# Editing a nanobody against a Rotaria DUF4476 protein

The target was a DUF4476 domain-containing protein from Rotaria, possibly just one domain of it.

Target sequence: MNSMAFDSLVDSVNETGFSNDRVDIIKTTISAAGIVSPSQVAQLLDLIQFSDGKLEVAKWAFDYIHYYDRALYPSVVGKALPFSDAKAELNEHIRRY

Starting nanobody, numbered sequentially: QVQLVESGGGLVQPGGSLRLSCAASGFTFKIILGNWYRQVPGQGLEWVTSIFLKGVALYADSVKGRFTVSRDNPKSTVSLQMNSLKPEDTGVYYCMAIIRRTPGGLHWGQGTQVTVSS

Folding the sequences together gives this model.
């Protein structure tokens, strides 16, 4: 995602108090932009208050990762997930691709 | 309860222009993210454009340079100026918004028909 769109997304998320609304803004914007980096996803996960919302976005966003970057996703994005069961579920999701 | 209402659709010749408007009810709500989607007959819903709170916009490649999205925060409106219209722009245009202070996600309008035909 270009830096202007990403900065605008972060600003919009920070102005939103509810965790579910943060997830909705993130998913909508990633879909609209059509592409996101693993580093950008990891930063967005830190703006989500709850582990289930983090995991939902992590699984969702993988479809929008440039294929050259997909190998980095488990280490970069998995690091932003707080629990080993969430990391395992992300790795299982990715393995199905 | 928030309602979105689209207006400004119609029949126009190729190369023509239309301006769509989407008004959110209850002027106490701030649109965090405003969006336009379209449904072309026989196809799924296609994203057209988004506008962020501070006015930065994203466009689908198919409409870049022809369409301009804008917002009027005091009036809680999002508008879409559509220039150089083509037959492939024909469809039902839906406004969608994410609004501060309203739990429960995405708010959709009912749609407005745009027809580009000679």

All structures and binding outcomes here were computed, not measured.

## N35->T

We began in the binder's CDR1, where N35 only grazed target T28. The predicted outcome for N35->T, compared with the starting design, was a loss. Threonine also just grazed T28, and binder G105 gained a backbone hydrogen bond to target D21. These contacts did not explain the decline.

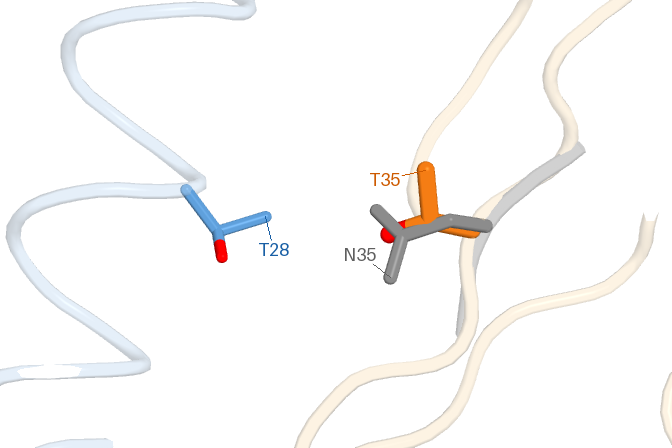
N35->T near target T28, with the old side chain gray, the new one orange and target residues blue. Dashes in these pictures mark polar contacts in a single prediction; a bond that most other predictions lack is treated as absent in the text.

## I98->V

In CDR3, I98 rested against target D24 and I25. I98->V was predicted to make the binder less potent than the best design so far. Valine kept I25 but lost D24, so isoleucine's extra carbon probably supplied useful reach.

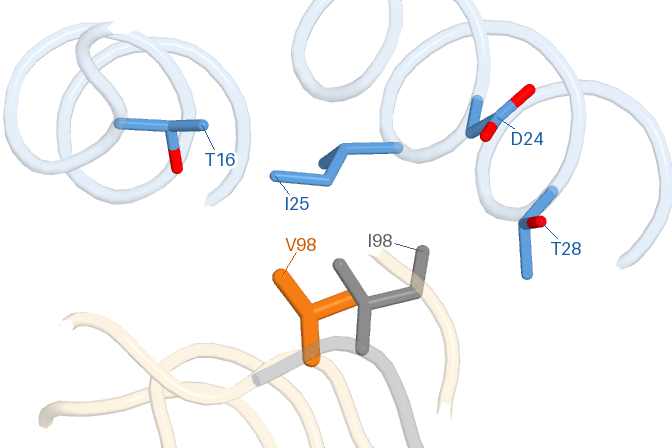
I98->V with target T16, D24, I25 and T28.

## L33->I + G105->K

Binder L33, in CDR1, lay against target T28, while G105 in CDR3 skimmed D21 and D24. With both edits, the predicted hold loosened sharply. The mutant had no reliable bound arrangement, and neither edit could be blamed alone.

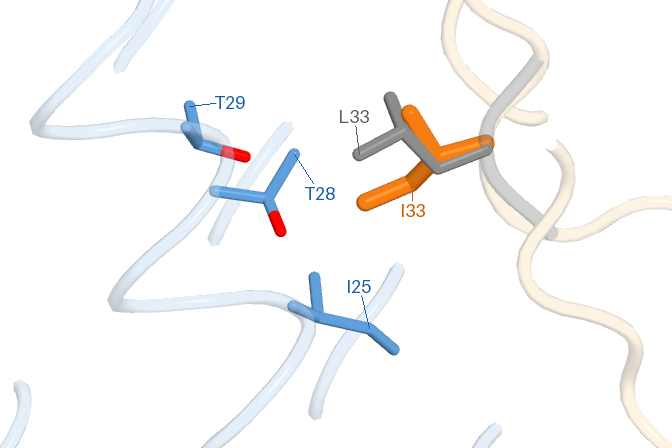
L33->I laid onto the earlier pose, with target I25, T28 and T29.

## L106->H

Further along CDR3, L106 pressed on target D24. The computed outcome for L106->H was a large loss. No convincing complex emerged. Perhaps a rigid ring fitted poorly where a more flexible chain had been.

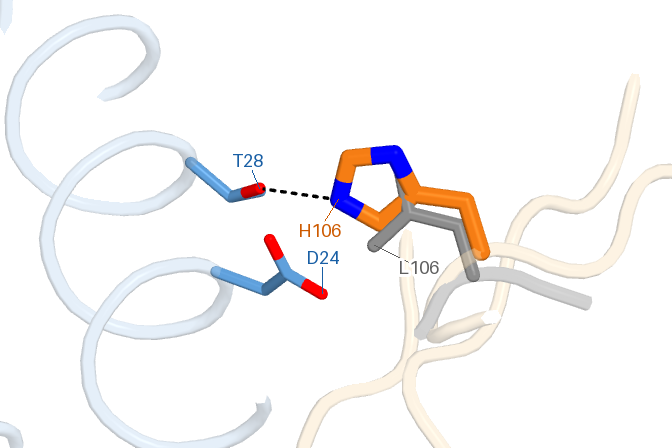
L106->H with target D24 and T28.

## L33->R

This mutant changed only L33, the binder's contact with target T28. L33->R was expected to leave the binder far less potent. Its placement became uncertain, plausibly because a long, charged side chain suited this uncharged stretch of helix badly.

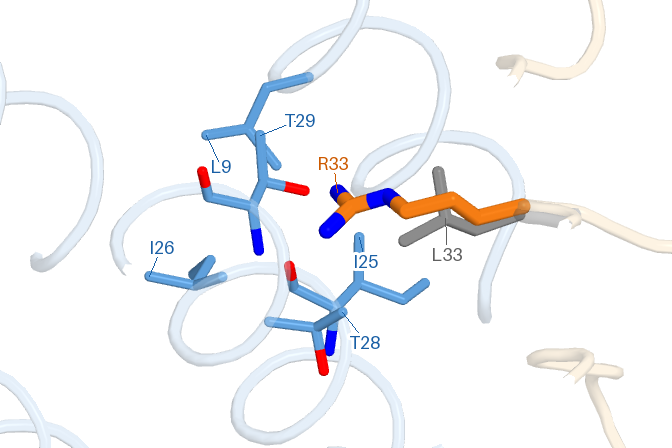
L33->R laid onto the earlier pose, with target L9, I25, I26, T28 and T29.

## I32->Y

Next door in CDR1, I32 sat against target I25. With I32->Y, the modelled hold loosened. Tyrosine kept I25 and also reached T16, but a bulky ring may have fitted less comfortably than an aliphatic chain.

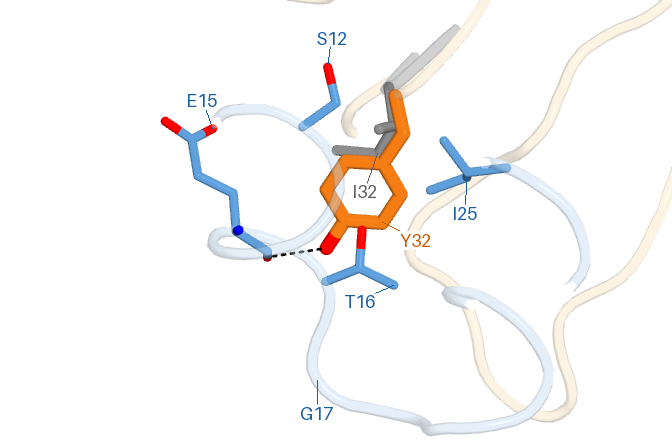
I32->Y with target S12, E15, T16, G17 and I25.

## L53->F + G105->D

L53 in CDR2 leaned on target E15, and binder G105 brushed D21 and D24. The predicted outcome for the pair was a large loss, with no dependable pose. The new aspartate might have been repelled by the target's aspartates, though the phenylalanine could also have been responsible.

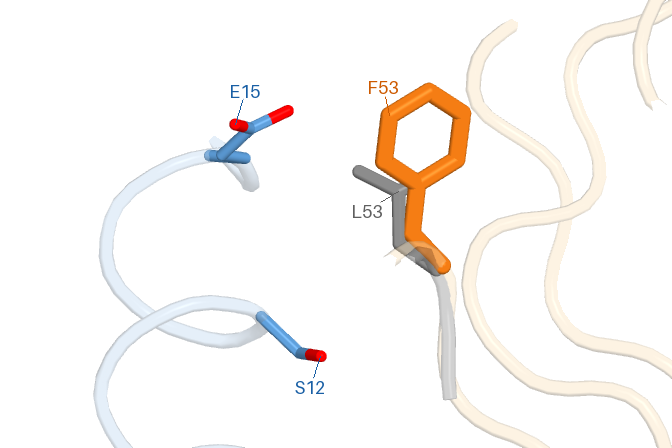
L53->F laid onto the earlier pose, with target S12 and E15.

## L33->Y

We returned to binder L33 and its contact with target T28. L33->Y was predicted to make the binder less potent than the best design so far, still the starting one.

Tyrosine touched target I25 and T28 and hydrogen-bonded to T29, including its backbone. Nearby contacts shifted: binder I32 traded I25 for E15, and L58 lost target A5. Accommodating the ring may have cost more than the new bonds returned.

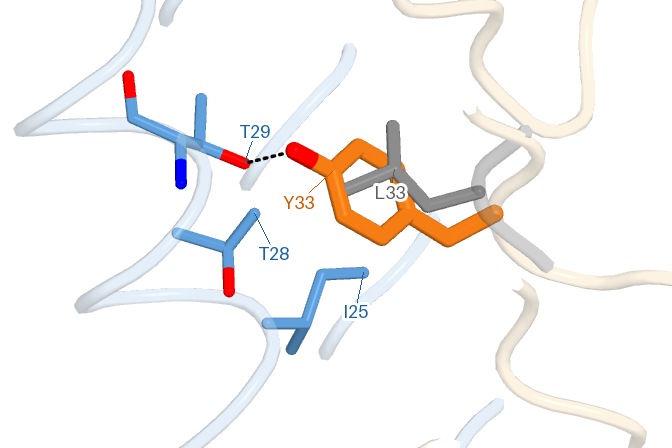
L33->Y with target I25, T28 and T29.

## L106->K

Here the edit was again at binder L106, which pressed on target D24. With L106->K, the predicted hold tightened, and this mutant became the best design so far.

Lysine still lay against D24. Binder G105 gained a backbone hydrogen bond to D21, while L58 lost A5. Unlike histidine, lysine is flexible and reliably positive, which probably suited this acidic patch, although no salt bridge appeared.

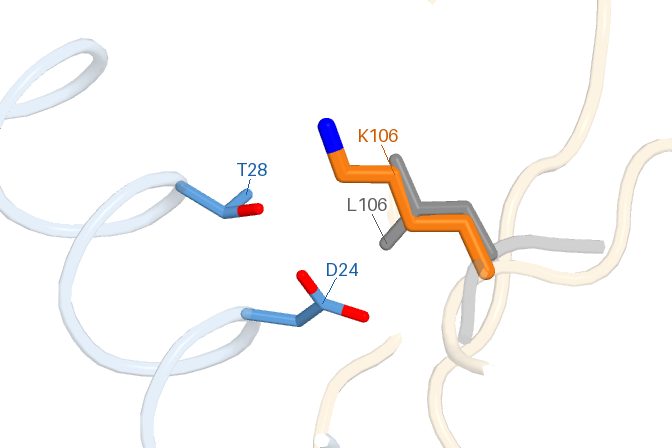
L106->K with target D24 and T28.

## I32->L + K54->G

Binder I32 now touched target S12 and I25, and K54 in CDR2 formed a salt bridge with D11. The computed outcome for these edits, against the best design so far, was a gain, and both were carried forward.

L32 made a backbone hydrogen bond to S12 and nestled against E15, T16 and I25. G54 had no lasting contact. Leucine's broader fit may have outweighed the lost salt bridge, but this mutant could not separate the two edits.

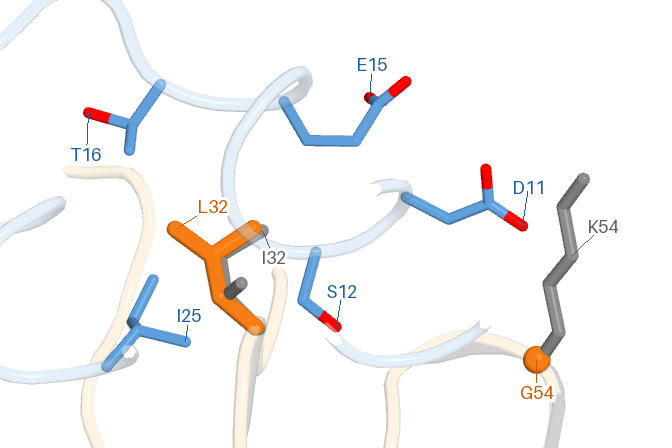
I32->L + K54->G with target D11, S12, E15, T16 and I25.

## R101->G

R101 in CDR3 had no persistent contact with the target. R101->G was predicted to make the binder more potent, and it joined the best design so far. Glycine made no lasting contact either, though binder L58 gained target A33. Any benefit was probably indirect, perhaps through a freer loop.

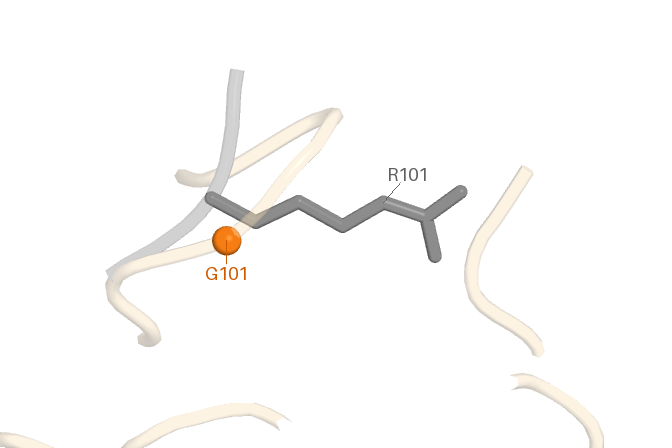
R101->G, with no target residue close enough to draw.

## I99->V + G105->R

Both of these CDR3 residues lightly brushed target D21. With I99->V + G105->R, the modelled hold loosened greatly. Valine still brushed D21, and arginine only skimmed D21 and D24, without a salt bridge. The contacts explained neither the size of the loss nor which edit caused it.

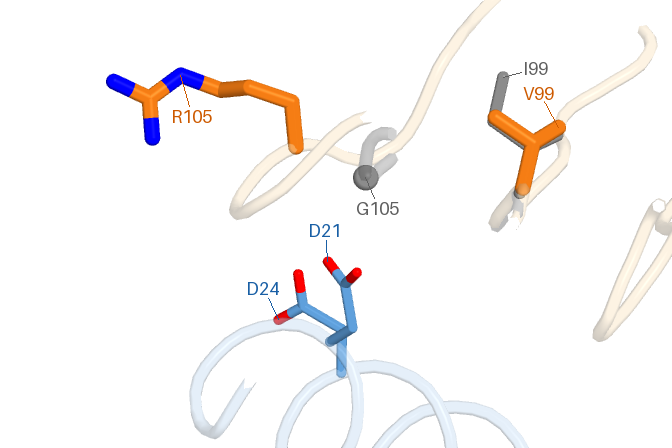
I99->V + G105->R with target D21 and D24.

## L32->I

This edit restored the original residue where binder L32 bonded to target S12 and touched E15, T16 and I25. The predicted outcome, against the best design so far, was a loss.

Isoleucine touched only S12 and I25, without the hydrogen bond. Binder L33 also lost I25 and L58 lost A33, although V56 gained S8. Because G54 stayed in place, this showed that leucine itself mattered, probably because branching farther from the backbone fitted the site better.

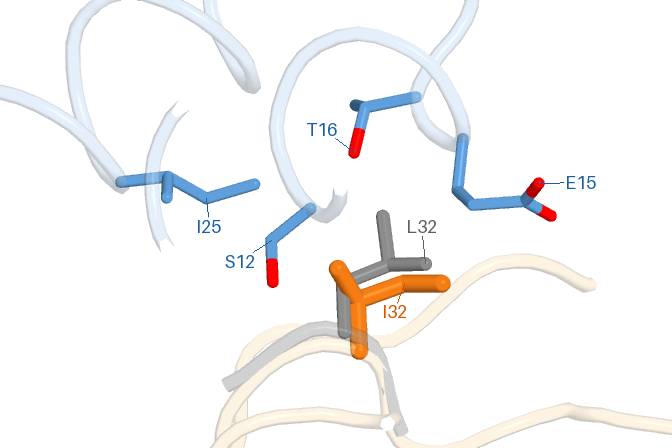
L32->I with target S12, E15, T16 and I25.

## L58->R

In CDR2, L58 covered target A32 and A33. L58->R was expected to render the binder far less potent. No trustworthy pose remained. Two alanines offer a small nonpolar surface, which probably gave arginine's charge nothing to pair with.

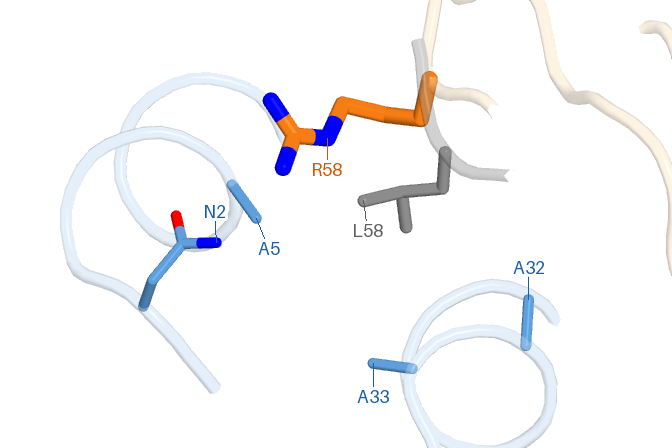
L58->R with target N2, A5, A32 and A33.

## F52->S

Also in CDR2, F52 spanned target S8, L9 and T29. With F52->S, the predicted hold loosened dramatically. Serine hydrogen-bonded to S8 but gave up the ring's packing, and binder L33 lost I25. A small polar group apparently could not replace a broad hydrophobic surface.

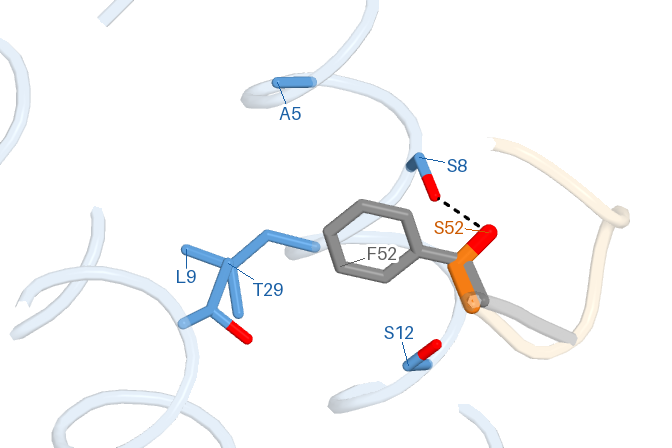
F52->S with target A5, S8, L9, S12 and T29.

## L53->K

Binder L53 rested on target E15 and made a backbone hydrogen bond to S12. The computed outcome for L53->K was a large loss.

Lysine kept touching E15 and formed a salt bridge with it. However, the S12 bond vanished, binder R100 lost its own salt bridge to E15, and L33 lost I25. The new charge seemed to compete for a partner that was already taken.

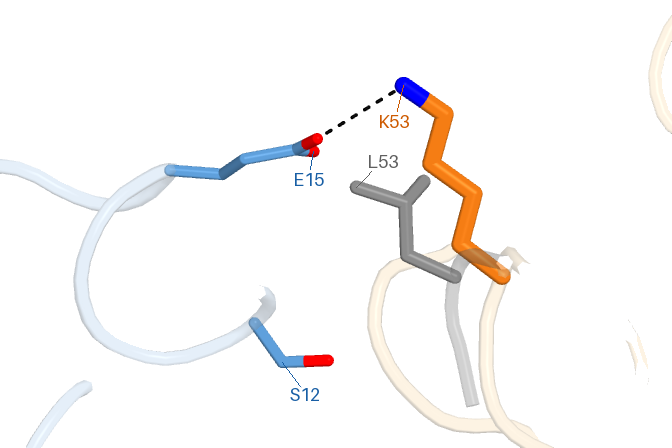
L53->K with target S12 and E15.

## I98->P

Back in CDR3, I98 still lay against target D24 and I25. I98->P was predicted to make the binder far less potent, and no credible complex formed. Proline, like valine, has less reach, and it may also have distorted the backbone at the base of the loop.

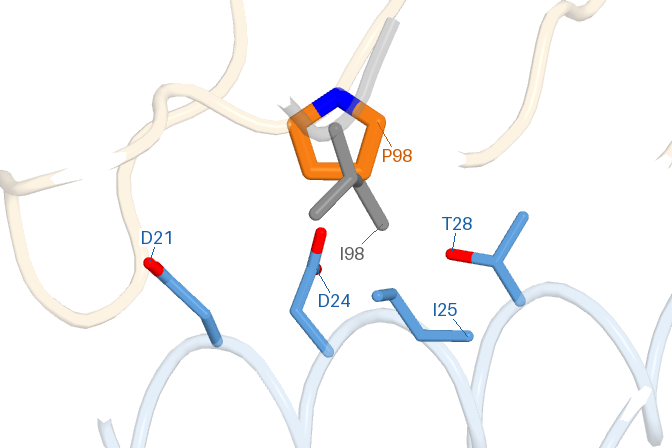
I98->P with target D21, D24, I25 and T28.

## L58->W + G105->Y

Binder L58 covered target A32 and A33, while G105 just reached D21. With both edits, the predicted hold loosened severely. The binder could not be placed reliably. Either large ring might have crowded the interface.

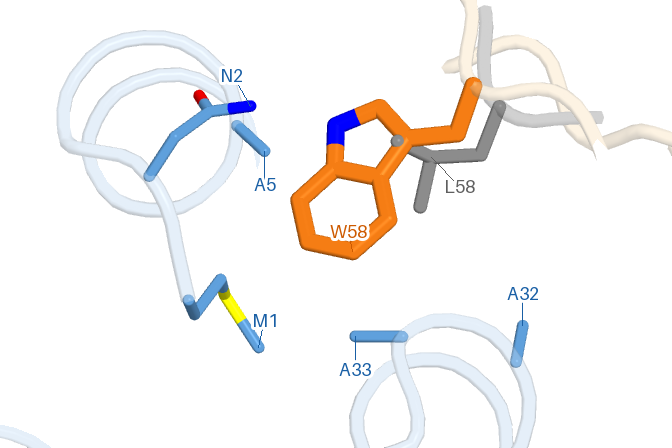
L58->W with target M1, N2, A5, A32 and A33.

## What this target wanted

The best design overall carried L106->K, I32->L + K54->G, and R101->G. It was predicted to bind far better than the start, with a confidently modelled interface.

Final sequence: QVQLVESGGGLVQPGGSLRLSCAASGFTFKILLGNWYRQVPGQGLEWVTSIFLGGVALYADSVKGRFTVSRDNPKSTVSLQMNSLKPEDTGVYYCMAIIRGTPGGKHWGQGTQVTVSS

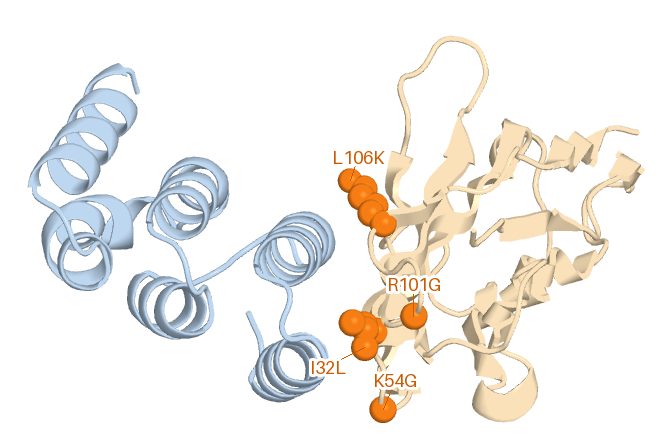
The final complex, with the target pale blue, the binder pale orange and side chains that differ from the start as orange spheres.

The predictions favored hydrophobic side chains of the right shape on this mostly helical surface. Binder F52 laid its ring across target S8, L9 and T29. L32 fitted among E15, T16 and I25, L33 covered I25 and T28, I98 reached D24 and I25, and L58 covered A32 and A33. Framework W47 on target A32 and binder V56 on M4 added contacts that were never tested by an edit.

Polar interactions complemented this packing. The backbones of binder L32 and L53 bonded to target S12, and binder K30 and R100 formed salt bridges with E15. Lysine was preferred at binder 106, near the acidic patch, and glycine at 101. The salt bridge from position 54 could be given up, at least alongside L32.

The predictions argued against shrinking binder 52 or 98, placing tyrosine at 32 or 33, adding positive charge at 33, 53 or 58, and using threonine at 35 or histidine at 106. Every mutant that replaced G105 fared far worse, but each carried another edit, so keeping that glycine was only the cautious choice. Above all, a new hydrogen bond or salt bridge did not improve predicted binding when it came at the expense of the surrounding fit.